Student: The target is a proteinase inhibitor I42 chagasin domain-containing protein, or possibly one domain of it. Its site consists mainly of beta strands, along with a few loops and the N-terminal stretch. The binder is a 68-residue minibinder.

Target sequence: MDGERAVDLAAISTEFVKVTVVAKAGGQQVQLAIPPQFAFLLTDTSPVEDDWLVGEWLAPHGRILIGPNGGVTTLEAGEYRLWIKFLGGSETPVYRTGTITVY

Starting binder: QNLPSAYGALALLLQNDNDDPDEPQPVRFVFRDANGRVRTYDREVPADVTLEELVAEMDRLGAEFIAQ

How do the two fit together?

Tutor: Every structure and outcome here is a prediction, with no binding measurement behind it. The binder's first strand pairs, backbone to backbone, with target Lys18, Thr20, Val22 and Lys24. Binder Leu10, Leu12 and Leu14 rest on a largely hydrophobic surface, while the helix covers target Val22 and Lys24. This design is our first reference, and any design that improves on the reference replaces it.

Student: What do the binder mutations Gly8Leu and Met58Gln do?

Tutor: The calculation favors them, and both enter the reference. Gly8, in the first strand, only grazes target Lys24, whereas leucine rests against target Pro93. In the helix, Met58 lies on target Val22 and Lys24, while glutamine hydrogen-bonds to the Val22 backbone. Binder Ala11 also gains contact with that valine. Either mutation could be responsible.

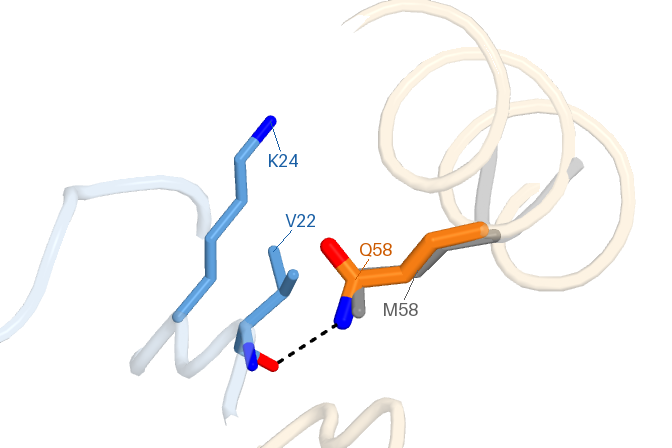
Met58Gln beside target Val22 and Lys24, with the old side chain gray, the new one orange and target residues blue. In every panel, a dashed line is a polar contact in that particular model; the text follows the consensus of the predictions, so the two can differ.

Student: What about Ala11Val with Asn16Phe?

Tutor: Predicted affinity is lower. Binder Ala11 pairs with the backbone of target Val22 and nestles against it. Asn16, in the following loop, touches target Val7 and hydrogen-bonds to the Asp8 backbone. The replacements lose these contacts and hardly reach the target, suggesting that added hydrophobic bulk cannot substitute for a close fit.

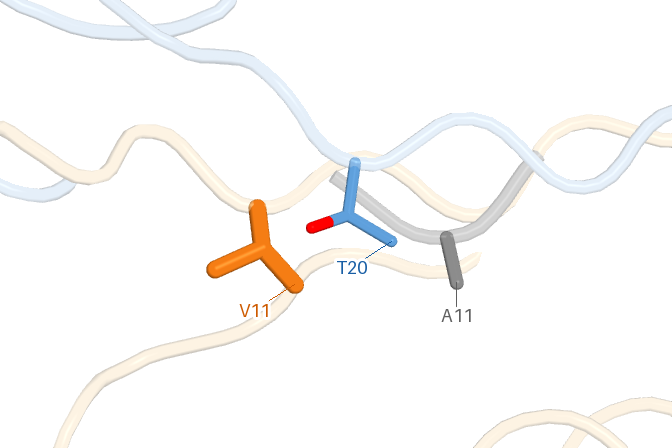
Ala11Val near target Thr20, with the old binder laid onto the new pose.

Student: And Leu8Tyr with Ala11Tyr?

Tutor: This design is strongly disfavored by the calculation. It has no reliable placement, so the fate of the contacts with target Pro93 and Val22 is unknown. Large rings may crowd the paired strand, though neither tyrosine is tested alone.

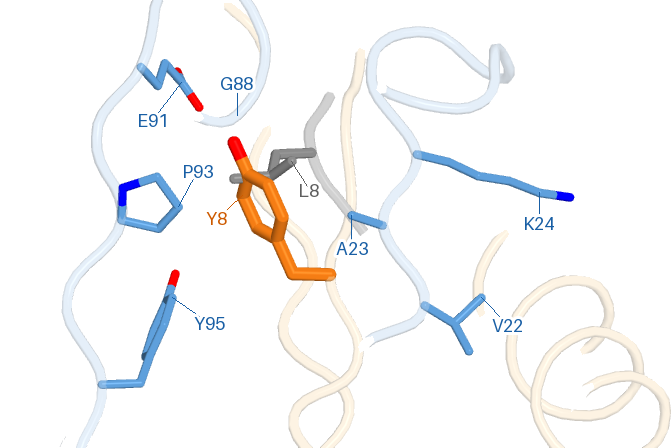
Leu8Tyr laid onto the earlier pose, near target Lys24, Pro93 and Tyr95.

Student: How does Ala11Met with Leu14Asp fare?

Tutor: Predicted affinity is much lower, and the binding arrangement is uncertain. In the reference, binder Leu14 sits among target Arg5, Val7, Leu82 and Gly98. Burying a charged aspartate there would probably be costly, and methionine may not fit the space alanine occupies.

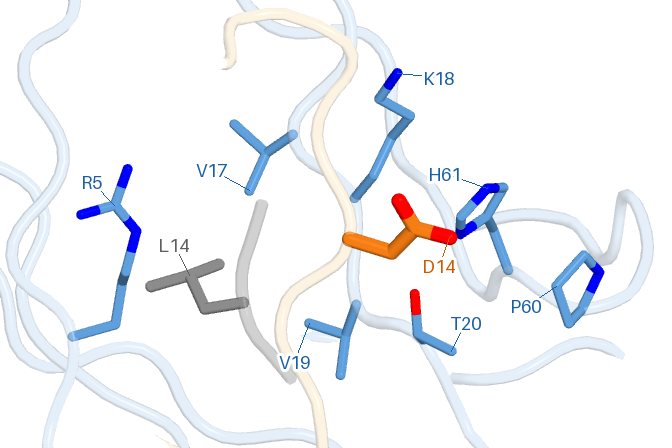
Leu14Asp overlaid on the earlier pose, with target Arg5, Val17, Lys18 and Val19.

Student: What happens with Pro4Arg and Leu8Pro?

Tutor: The calculation disfavors the pair, and no dependable complex emerges. Binder Pro4 lies in a loop without a lasting target contact, while Leu8 touches target Pro93. Proline lacks a backbone amide hydrogen and suits strands poorly, so position 8 is a plausible culprit.

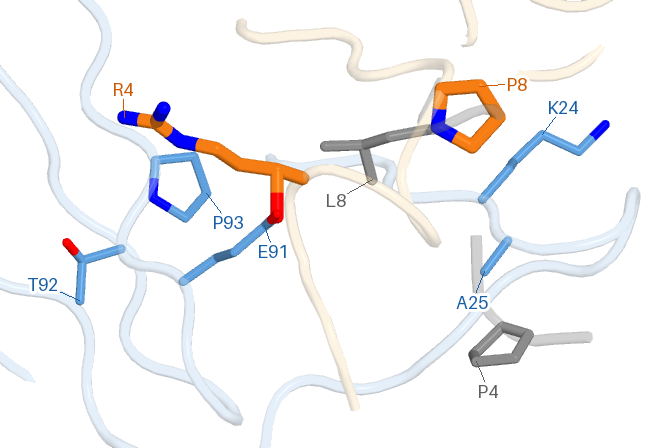
Leu8Pro and Pro4Arg with target Lys24, Ala25, Glu91 and Pro93.

Student: And Ala9Phe with Leu14Phe?

Tutor: Computed affinity is lower, and the binder's position is unresolved. Binder Ala9 normally pairs with the backbone of target Lys24, and Leu14 fits against target Val7 and Leu82. Phenylalanine keeps both positions hydrophobic, so size or shape may be the problem at either.

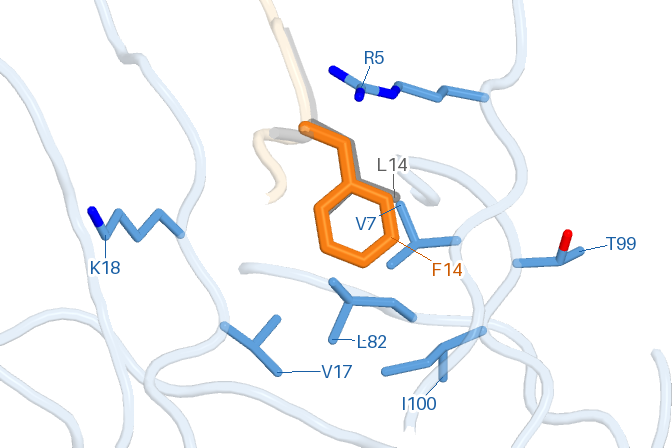
Leu14Phe among target Arg5, Val7, Leu82 and Ile100.

Student: What do Val30Tyr and Asp59Glu give?

Tutor: They are disfavored by the calculation. In the second strand, Tyr30 keeps valine's contact with target Tyr95 and adds a hydrogen bond to the Arg96 backbone. In the helix, Glu59 keeps the salt bridge to target Lys24 and also leans against it. Binder Gln25 loses target Arg5, but the contacts do not clearly explain the decline.

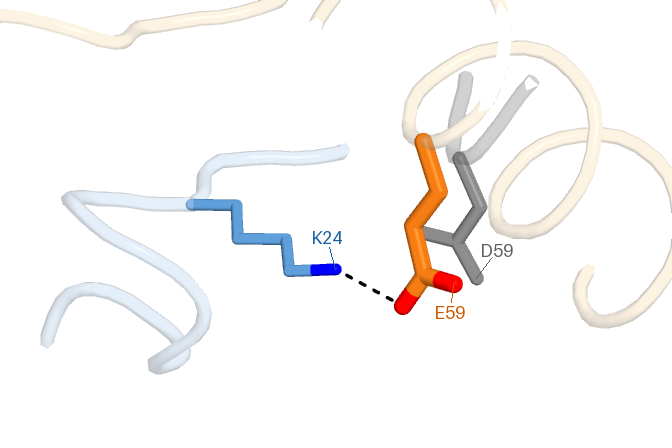
Asp59Glu beside target Lys24.

Student: How about Ala11Arg with Gln25Ile?

Tutor: Expected affinity is far lower, with no trustworthy pose. Arginine puts a long, charged chain where alanine sits against target Val22, which may disrupt strand pairing. Isoleucine replaces a second-strand glutamine that touches target Arg5, and could share the blame.

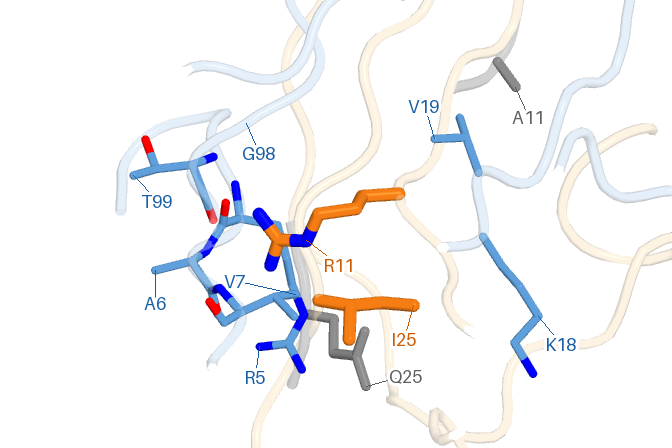
Ala11Arg and Gln25Ile laid onto the earlier pose, with target Arg5, Val7, Lys18 and Val19.

Student: What does Pro26Ile do alone?

Tutor: It is strongly favored by the calculation and joins the reference. Both residues, in the second strand, touch target Gly3, Glu4 and Arg5. The differences appear elsewhere: binder Leu12 gains target Thr97, Leu14 gains target Ile100, and Arg32 forms a salt bridge with target Glu91, although Asp42 leaves target Gly3. Isoleucine suits beta strands, so it may make the sheet more regular and seat the leucines better.

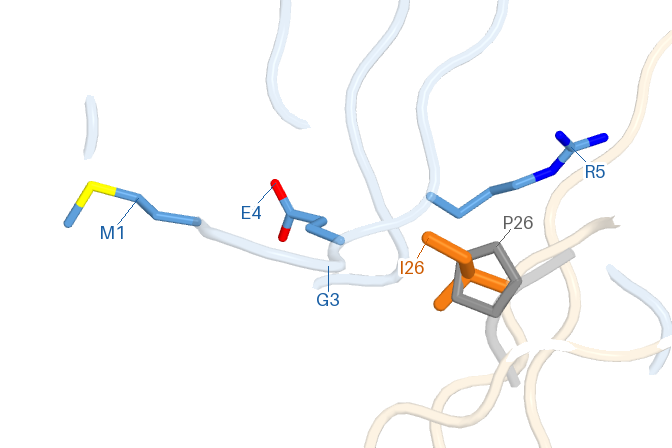
Pro26Ile beside target Met1, Gly3, Glu4 and Arg5.

Student: And Leu13Tyr with Leu14Gln?

Tutor: Predicted affinity is much lower, and the binder cannot be placed with confidence. Binder Leu13 pairs with the backbone of target Thr20, while Leu14 lies against target Val7, Leu82 and Ile100, among others. A polar amide probably suits that pocket poorly, but this design cannot separate the two effects.

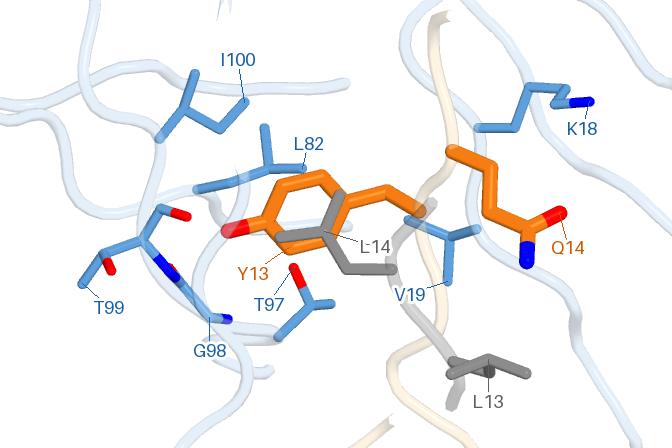
Leu14Gln and Leu13Tyr overlaid on the earlier pose, with target Val19, Leu82, Thr97 and Ile100.

Student: What about Leu13Tyr by itself?

Tutor: The calculation strongly disfavors it. Tyrosine keeps the backbone bond to target Thr20 and adds packing there, yet binder Leu12 loses target Thr97 and Leu14 loses target Ile100. The ring may ease the neighboring leucines out of place. So the previous loss cannot simply be assigned to Leu14Gln.

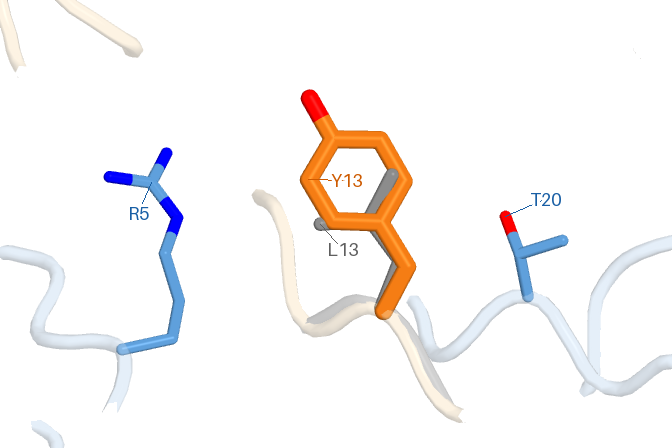
Leu13Tyr with target Arg5 and Thr20.

Student: How do Pro4Arg and Gln58Val fare?

Tutor: Predicted affinity is higher, and both are carried forward. Like proline, Arg4 has no persistent partner on the target. Val58 gives up glutamine's hydrogen bond but stays against target Val22, a nonpolar match. Binder Leu8 gains target Leu87, and Leu12 gains target Phe86. The valine is easier to rationalize, but its effect is not isolated.

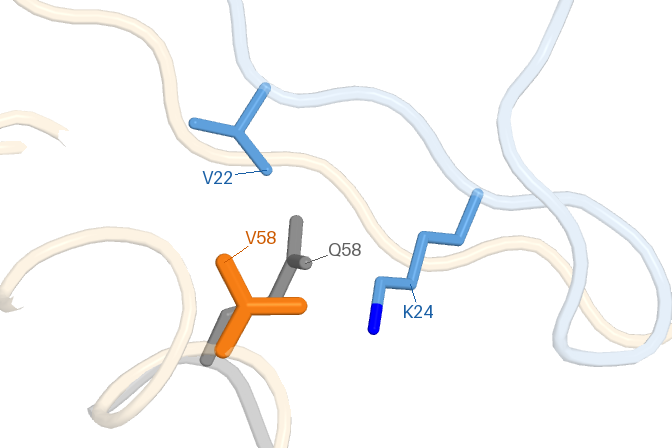
Gln58Val beside target Val22 and Lys24.

Student: What follows from Asn16Tyr and Asp17Lys?

Tutor: Modelled affinity is far lower, and the binder shifts. Tyr16 only brushes target Ala6, losing asparagine's hold on Val7 and Asp8. Lys17 loses aspartate's salt bridge to target Lys18, which it may now repel. Binder Leu14 also parts from target Arg5, and Leu8 from target Leu87. This loop appears to help position the strand.

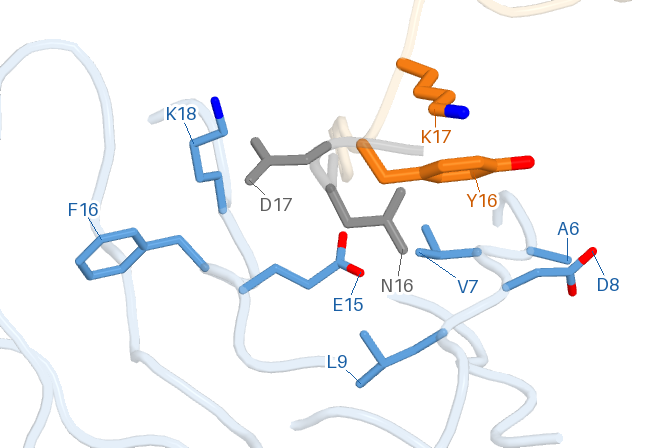
Asn16Tyr and Asp17Lys near target Ala6, Val7, Asp8 and Lys18.

Student: And Ala11Ser?

Tutor: It is strongly disfavored by the calculation. Serine loses both the backbone bond and the packing with target Val22, and merely skims Thr20. Binder Leu12 comes away from target Val19 and Val21, and Leu8 from target Leu87. Serine adds only a hydroxyl, so together with the larger replacements, this suggests that the position needs to be both small and nonpolar.

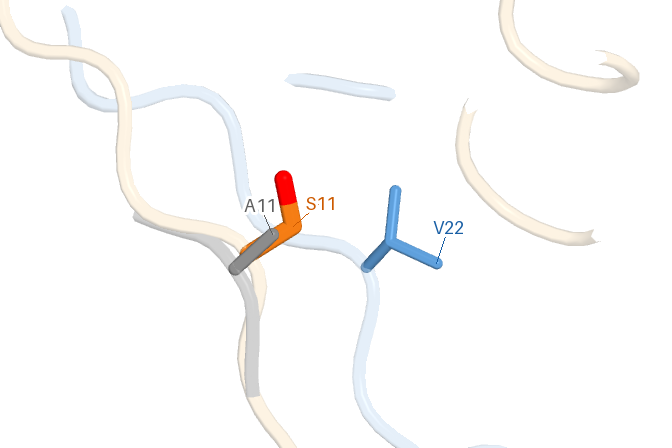
Ala11Ser beside target Val22.

Student: What about Gln1Tyr with Ala9Met?

Tutor: Predicted affinity is much lower. Neither residue at the binder's N-terminus holds on to the target, and Met9 keeps alanine's backbone bond to target Lys24. Binder Leu8 loses target Leu87, but that hardly explains so large a drop.

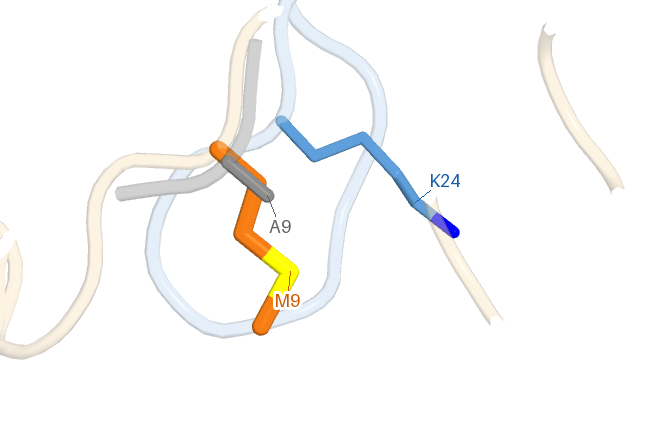
Ala9Met beside target Lys24.

Student: And Leu8Trp with Val55Leu?

Tutor: The calculation strongly disfavors this design. Trp8 touches target Phe86 and Pro93 in place of Leu87, while helix residue 55 stays on target Val22. Binder Leu12, however, loses target Val19, Val21 and Phe86. One or both larger side chains may prop the strand away from the surface.

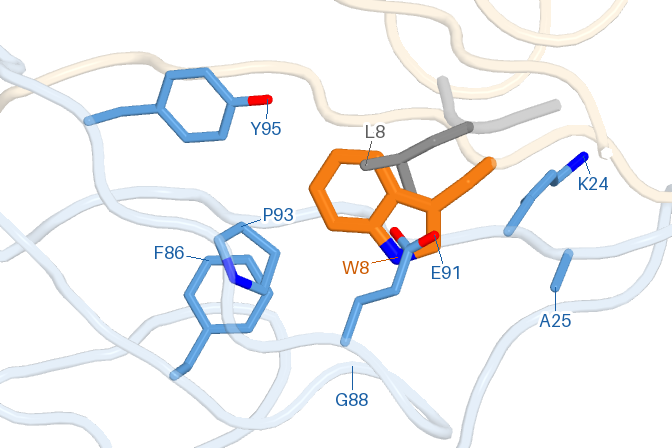
Leu8Trp among target Lys24, Phe86, Pro93 and Tyr95.

Student: Which design comes out best overall?

Tutor: The reference carrying Pro4Arg, Gly8Leu, Pro26Ile and Met58Val, with position 58 reached by way of glutamine. Its predicted affinity is much higher than the starting design's, and its interface is modelled with confidence.

Final binder: QNLRSAYLALALLLQNDNDDPDEPQIVRFVFRDANGRVRTYDREVPADVTLEELVAEVDRLGAEFIAQ

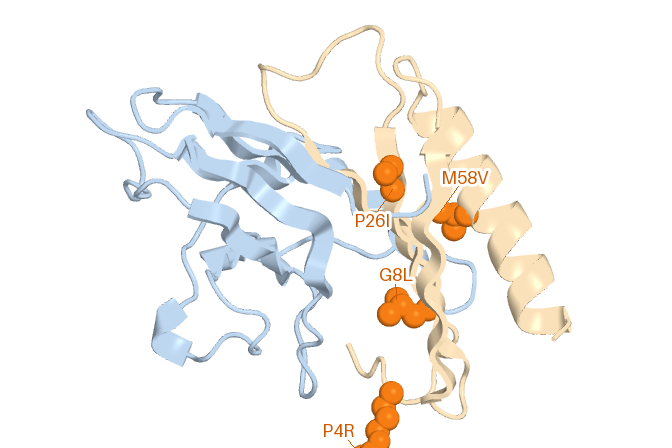
The final complex, with the target pale blue, the binder pale orange and side chains that differ from the start as orange spheres.

Student: So what does this target want from a binder?

Tutor: The predictions favor a strand that pairs closely with the target's backbone from Lys18 to Lys24, through binder positions 9, 11, 13 and 15. They favor alanine at 11, leucine over tyrosine at 13 and, less certainly, alanine at 9. Between these, leucines carry the hydrophobic interface: Leu10 on target Phe86 and Tyr95, Leu12 on target Val19, Val21 and Thr97, and Leu14 on target Val7, Leu82 and Ile100.

Around that strand, the clearest predicted gain is isoleucine in place of proline at binder position 26. The best design also has leucine at 8 and compact valines at 55 and 58 over target Val22. It keeps polar anchors too: Asn16 on the backbone of target Asp8, and Asp17, Asp19 and Asp59 opposite target Lys18, Arg5 and Lys24, respectively.

The predictions argue against aromatic bulk along the first strand, polar residues at 11 or 14, and replacing the anchors at 16 and 17, though much of that evidence comes from paired mutations. They give little reward for a new local contact when the central leucines lose theirs.